Designing an antibody Fv against a Lar family restriction alleviation protein

Target, a bacterial restriction alleviation protein of the Lar family: MEIYEMIDLQDCPRCFGPSILEEEDHSYYVMCMDCGCQSAPFSFKNDEDRLDAARRTAELWNTGKVIYTGRTE

Starting Fv, numbered sequentially along each chain: VH: QVQLQESGPGLVKPSETLSLTCTVSGFLSKGSKWHWVRQAPGKGLEWLGVIELSGTTDYNTPFTSRLTISVDTSKNQFSLKLSSVTAADTAVYYCARELRYIFDHWGQGTLVTVSS VL: EIVLTQSPDFQSVTPKEKVTITCRASQSISYYFHWYQQKPDQSPKLLIKHANILVSGIPSRFSGSGSGTDFTLTINSLEAEDAATYYCQQSRDWPWTFGQGTKLEIK

Folding the sequences together gives this model.
């Protein structure tokens, strides 16, 4: 079972667009495909820590805690 | 690691049906969608269509009357049938996995030539 | 149907130079935009997803920018191995579409 199948993501708290779990630099974060809002990233050291990192960033997203509105140009 | 492999006849006569199968290593994951893309020699990439495990499909507009995409979860395969082919259907055919709006894995492609 | 128009169609470039390829969408596609590299006789390879996210394993000299309708792929210091055809692709609406391609050659 893949990590993204083991977490629940609500739609974007800003624009209600689709959200996805992304991985970058040994961290998970959530982003909105429509407006580019993101949750805070959570790092993982190894494969055993991946699910915890994904759940933590999903919790921020699902409670509306957005700390980044789009990617830098 | 997911791997995709296209198989089927490399030569098809005009007016006949082109039939290809994509075999996926492991099993067809629930969160993925399964696509066919082709590329005529020396030309760009052309999206043909997609199937979900539910059987729901979407086809590119020019192909809606000729194209059928199907899935067989028991065999970890999805297939393409393109009827009434002409020389314009000569191309390399790729199967591809979509995960979350991107093609993250592609088959190696198979050339199908439509010739008398 | 969403049309993607790349520029240029072809570019011959000296190694170590900066290369910029653009793609314009006929309507807003937000971040449903991706760049692929295709070398001769090979399958396309994903380089940049969601407009500006570098895929794991892709060299850091590649970067993407833009959102909405105007997108750019940048190669900061071209290497000989980067000679390939580059395609943009949108995944906003069916049918999914590709740009016409940009072929890069090394001088």

Every structure and every effect on binding described here is a computed prediction, not a measurement.

Step 1. What happens with heavy S29->F + light I53->W? Result: The variant ranks far worse than the starting design, which remains the current lead. Heavy S29 in CDR-H1 only grazes target Y4, while light I53 in CDR-L2 rests against target E22 and R71. Both swaps add bulk, but the variant cannot be placed reliably enough to show a cause.

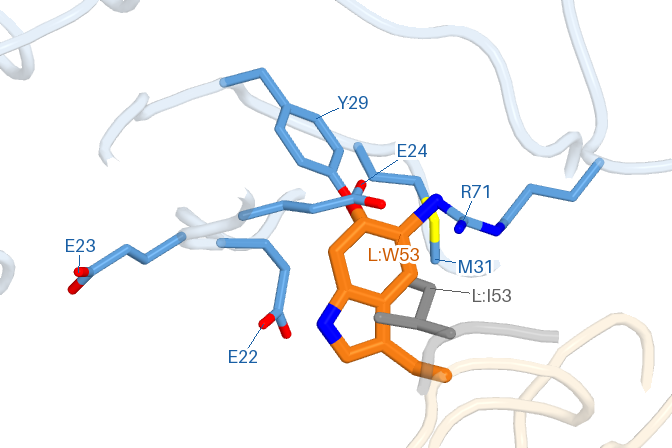
Light I53->W near target E22, E24, Y29 and R71, with the old side chain gray, the new one orange and target residues blue. Only one of the repeated predictions is pictured each time, with dashes for its possible hydrogen bonds; the description keeps to bonds found in a majority of the models.

Step 2. How does light K49->Y + light R92->K fare? Result: It underperforms badly in silico, with no dependable model of the complex. Light R92 in CDR-L3 hardly reaches target D34, whereas framework residue K49 forms a salt bridge with target E22. Removing that charge pair is a plausible cost.

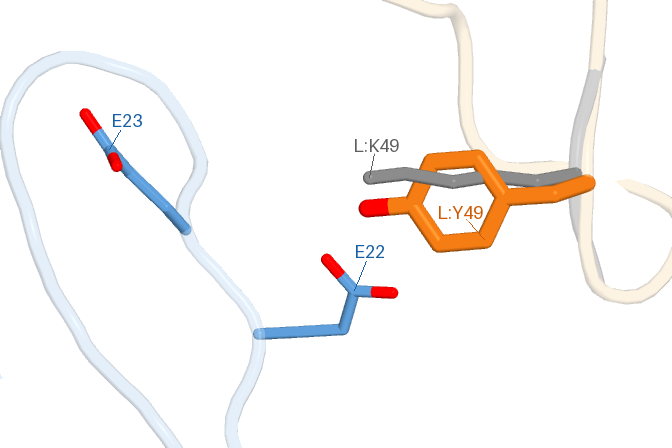
Light K49->Y, overlaid on the earlier pose, beside target E22 and E23.

Step 3. What about heavy K30->I + light N52->D? Result: This pair ranks worse. Heavy K30 brushes target E5, and light N52 hydrogen-bonds to target R71. The new contacts are uncertain, but both swaps make the binder more negative, which may suit this acidic target poorly.

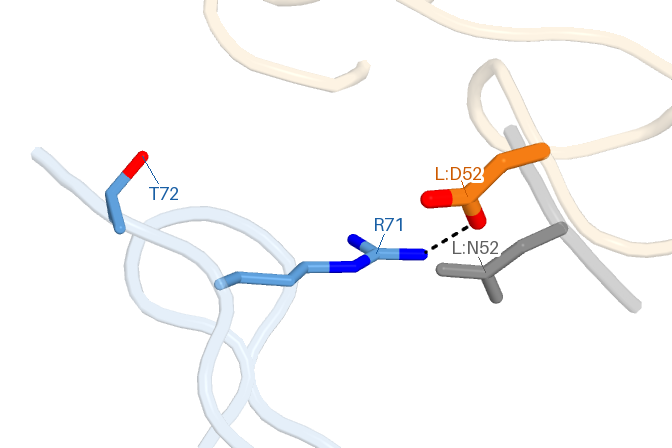
Light N52->D with target R71 and T72.

Step 4. What do heavy G31->K + light I53->K do? Result: The variant ranks better and becomes the current lead. Where glycine made scant contact, heavy K31 lies against target Y4 and E5 and hydrogen-bonds to the backbone of Y4 and I7. Light K53 exchanges packing on target E22 and R71 for a salt bridge with E24 and a hydrogen bond to Y29. Heavy S29 also gains a hydrogen bond to target E5. Lysine's reach and charge seem to suit both sites, though their contributions cannot be separated.

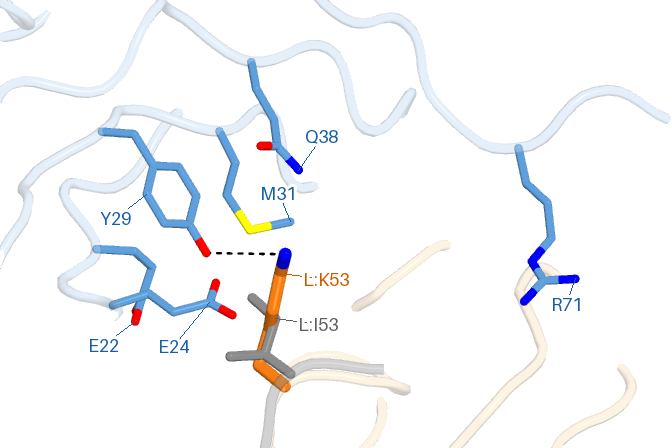
Light I53->K among target E22, E24, Y29 and R71.

Step 5. Where does heavy E98->D + light Y31->F land? Result: It outperforms the current lead in silico, and both swaps are kept. Heavy 98 in CDR-H3 has no lasting target contact in either form. Light F31 in CDR-L1, like the tyrosine, covers target M31, M33 and G36 and shares a backbone hydrogen bond with M33. Light H50 loses its packing against target E22. These contacts do not explain the gain.

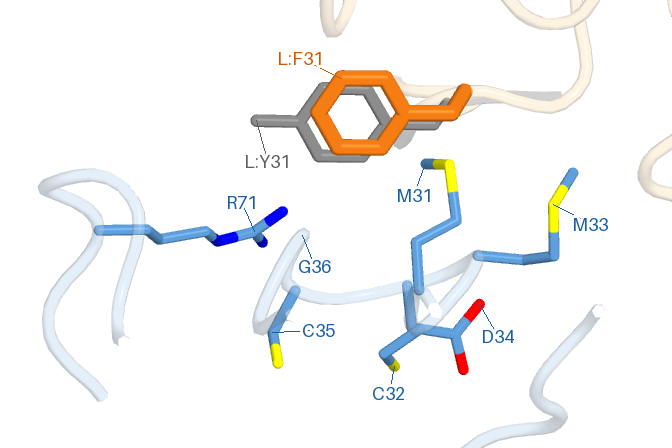
Light Y31->F beside target M31, M33 and G36.

Step 6. What follows from heavy S29->G + light W96->Y? Result: The design ranks better and takes over as the current lead. Heavy G29 gives up the hydrogen bond to target E5, and light 96 in CDR-L3 makes no steady contact before or after. Light K49 gains packing against target E22, while heavy R100 loses its salt bridge there. The benefit has no clear source in the contacts.

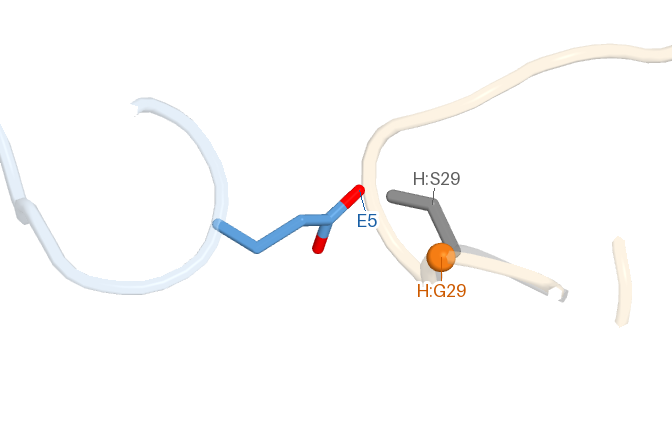
Heavy S29->G next to target E5.

Step 7. How does light F31->S + light Y32->F compare? Result: It ranks worse than the current lead. Light S31 still holds target M33 but no longer covers M31 or G36. Light F32 picks up target P18 but lacks the hydroxyl that bonded to D34. Either loss could matter, even though light S30 now hydrogen-bonds to target D34.

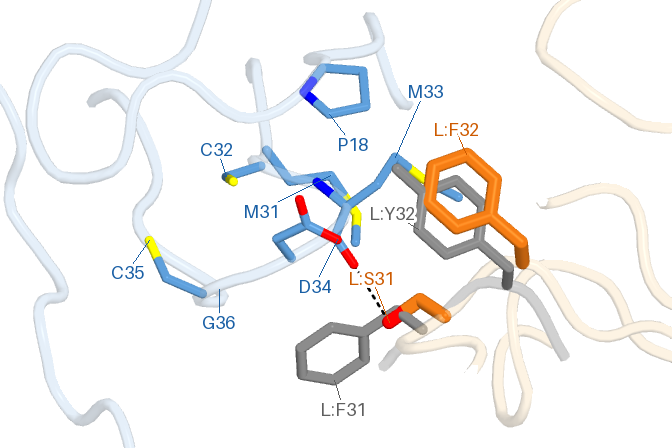
Light F31->S + light Y32->F with target P18, M31, M33 and D34.

Step 8. What is the effect of heavy K31->Y + light F31->N? Result: The variant underperforms by a wide margin in silico. Its placement is unreliable, but the swaps remove the lysine that reaches the target backbone at Y4 and I7 and the ring covering target M31 and M33, possibly weakening both chains' hold.

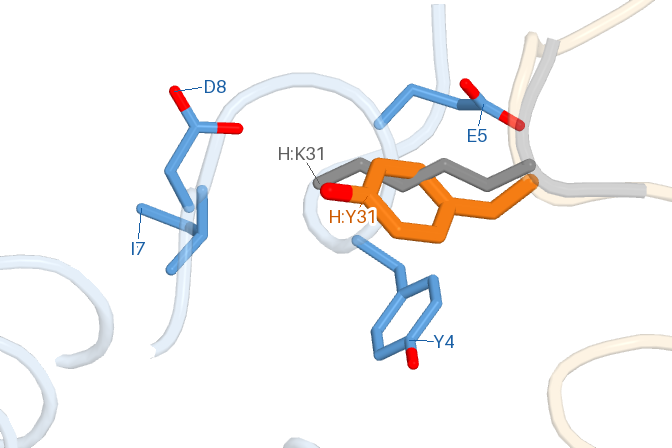
Heavy K31->Y, overlaid on the earlier pose, near target Y4, E5 and I7.

Step 9. And light S30->R + light K53->Y? Result: The combination ranks worse. Light R30 simply leans on target D34, as serine did. Light Y53 packs against target Y29 and M31 and hydrogen-bonds to Y29 and Q38, but forfeits the E24 salt bridge. Heavy K31 also lets go of target Y4. These losses may outweigh new links from heavy S32 to target E5 and heavy R100 to target E22.

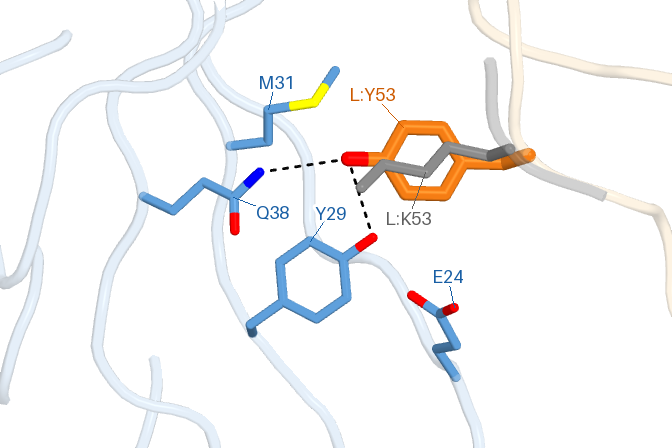
Light K53->Y among target E24, Y29, M31 and Q38.

Step 10. What comes of heavy K31->I + heavy S32->N? Result: It ranks far worse. Heavy I31 keeps the packing on target Y4 and a backbone hydrogen bond to E5, but its nonpolar side chain cannot bond to the backbone of Y4 and I7. A new hydrogen bond from heavy N32 to target Y4 apparently does not compensate.

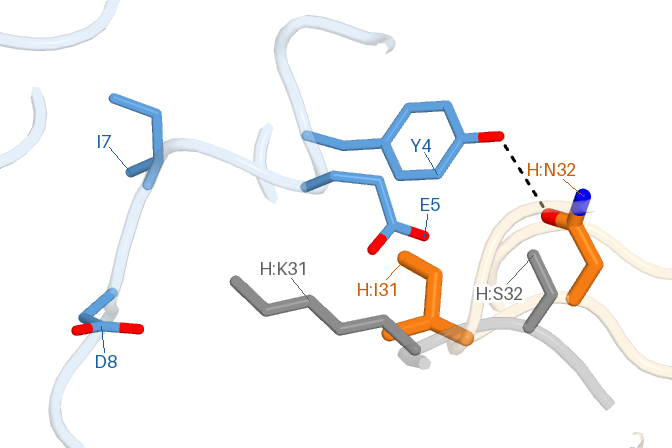
Heavy K31->I + heavy S32->N near target Y4, E5 and I7.

Step 11. How do heavy G29->D + light H50->E perform? Result: In silico they underperform severely, leaving no trustworthy pose. Heavy G29 sits near target E5, and light H50 touches target I20 and M33 while hydrogen-bonding to E22. Each swap would put an acid near a target glutamate, so repulsion is a reasonable inference.

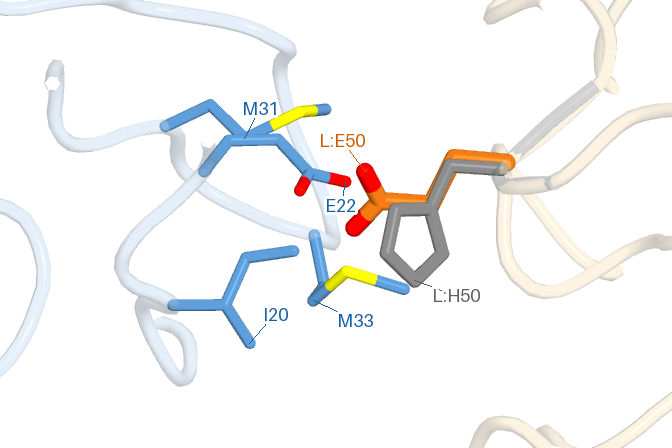
Light H50->E, overlaid on the earlier pose, with target I20, E22 and M33.

Step 12. What does heavy R100->F + light Y32->L bring? Result: This design ranks worse. Heavy F100 in CDR-H3 contacts target Y4 and I20 as arginine did. Light L32 keeps target M33 but drops the hydrogen bond to D34, which now pairs with light R92. Heavy R97 loses its salt bridge to target E2, and target E22 loses packing from light K49 and its hydrogen bond with light H50. The thinner polar network may be responsible.

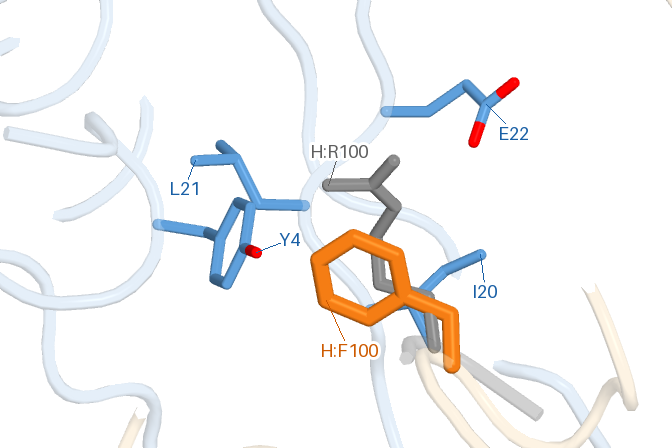
Heavy R100->F beside target Y4, I20 and E22.

Step 13. Where does heavy F27->L + light F31->W stand? Result: It ranks about level, so the current lead stays. Heavy L27 loses phenylalanine's contacts with target M1 and E5, while heavy S32 gains hydrogen bonds to E5. Light W31 preserves the old ring's contacts and adds target T72. A larger aromatic seems tolerated there, although the two swaps could offset each other.

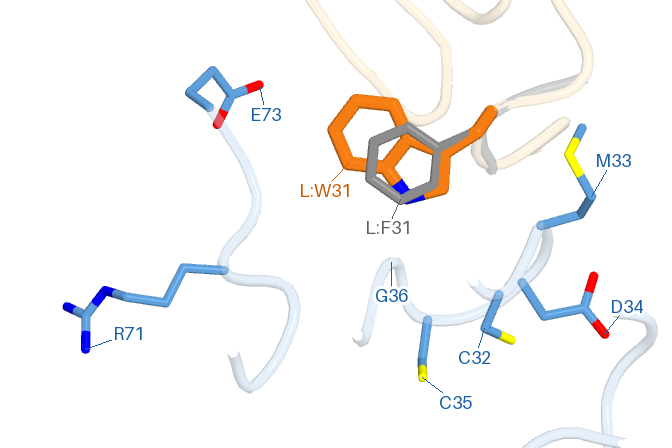
Light F31->W near target M33, G36 and R71.

Step 14. What about light F31->N + light K53->I? Result: The pair ranks far worse, and its binding geometry is uncertain. The likely costs are the ring over target M31, M33 and G36, and the amine that engages target E24 and Y29.

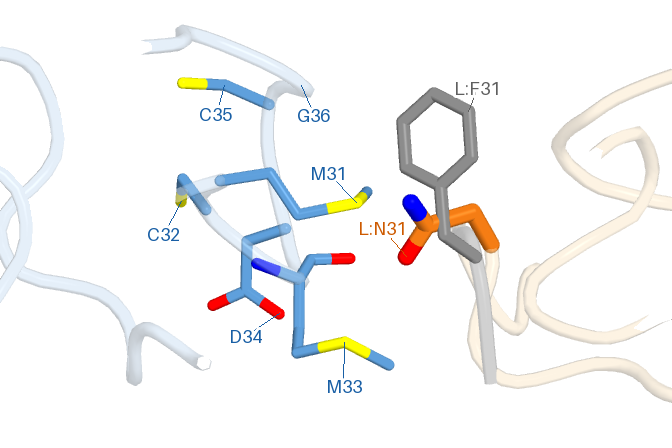
Light F31->N, overlaid on the earlier pose, with target M31, M33 and G36.

Step 15. How does heavy K31->Y + light F31->R turn out? Result: It greatly underperforms the current lead in silico, with no reliable pose. Tyrosine may be unable to copy heavy K31's bonds to the target backbone, and charged arginine may be a poor substitute for a ring on target M31 and M33.

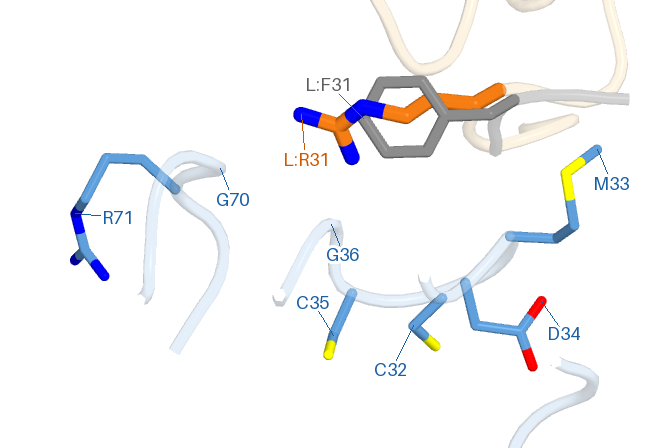
Light F31->R near target M33, D34 and R71.

Step 16. What happens with heavy K30->R + light K53->W? Result: The variant ranks worse. Heavy R30 keeps its backbone hydrogen bond to target E5 and adds a salt bridge with D8. Light W53 spreads across target E22, E24, Y29, M31 and R71, but loses the E24 salt bridge and Y29 hydrogen bond. As in step 9, broader packing seems not to replace lysine's charge pairing.

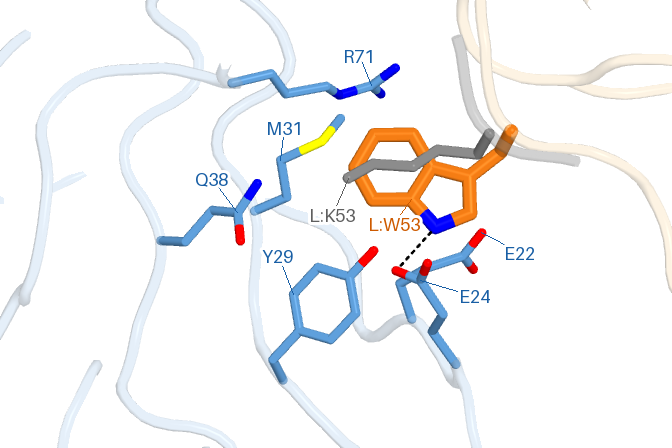
Light K53->W among target E22, E24, Y29 and M31.

Step 17. How does heavy R97->Y + heavy L99->Y fare? Result: It ranks far worse. In CDR-H3, heavy Y97 loses the salt bridge with target E2 and finds no steady replacement. Heavy Y99 meets target Y4 as leucine did, but heavy R100 no longer does. Lost charge or crowding around target Y4 could each contribute.

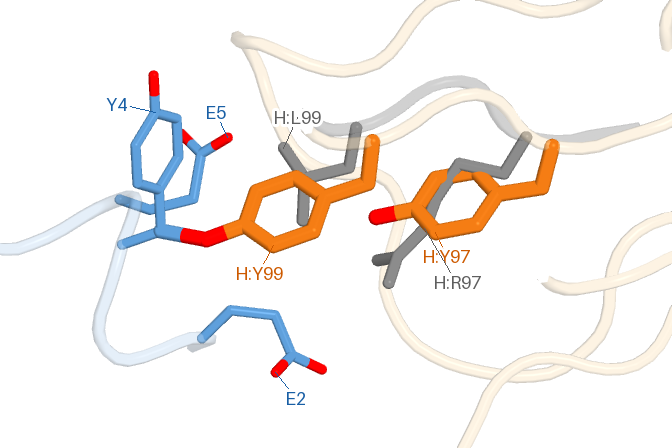
Heavy R97->Y + heavy L99->Y with target E2, Y4 and E5.

Step 18. What do heavy K31->N + heavy S32->D do? Result: They underperform sharply in silico. The shorter heavy N31 only skims target E5, losing the bonds to the Y4 and I7 backbone. Heavy D32 hydrogen-bonds to target Y4, but heavy R97 parts from target E2. Reduced reach and added negative charge probably both count against this pair.

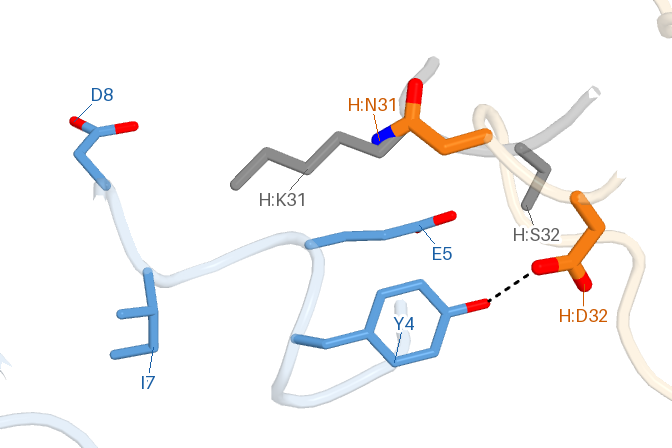
Heavy K31->N + heavy S32->D near target Y4, E5, I7 and D8.

The best design overall comes from step 6 and carries heavy S29->G + heavy G31->K + heavy E98->D + light Y31->F + light I53->K + light W96->Y. It ranks far better than the start, and its interface is predicted with moderate confidence.

Final sequence: VH: QVQLQESGPGLVKPSETLSLTCTVSGFLGKKSKWHWVRQAPGKGLEWLGVIELSGTTDYNTPFTSRLTISVDTSKNQFSLKLSSVTAADTAVYYCARDLRYIFDHWGQGTLVTVSS VL: EIVLTQSPDFQSVTPKEKVTITCRASQSISFYFHWYQQKPDQSPKLLIKHANKLVSGIPSRFSGSGSGTDFTLTINSLEAEDAATYYCQQSRDWPYTFGQGTKLEIK

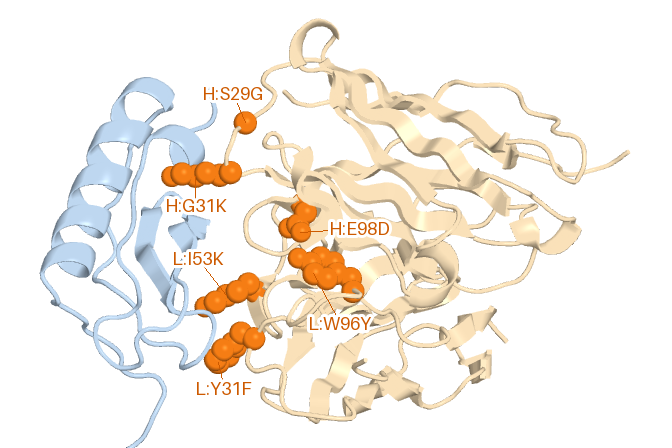
The whole final complex, with the target pale blue, the binder pale orange and side chains that differ from the start as orange spheres.

What does this target want from a binder? The predictions favor positive side chains facing its acidic residues: heavy R97 at target E2, light K49 at target E22 and light K53 at target E24. They also favor lysine at heavy 31, long enough to reach the target backbone at Y4 and I7.

For packing, the models favor an aromatic ring at light 31 over target M31, M33 and G36, with heavy L99, R100 and Y101 covering target Y4, I20 and M33. Light Y32 and H50 combine packing with hydrogen bonds to target D34 and E22, respectively.

The predictions disfavor acids near target E5 or E22, small or charged residues at light 31, and trading the key lysines or heavy R97 for neutral side chains, even ones that touch more of the target. Because the swaps come in pairs, each preference at a single position remains an inference.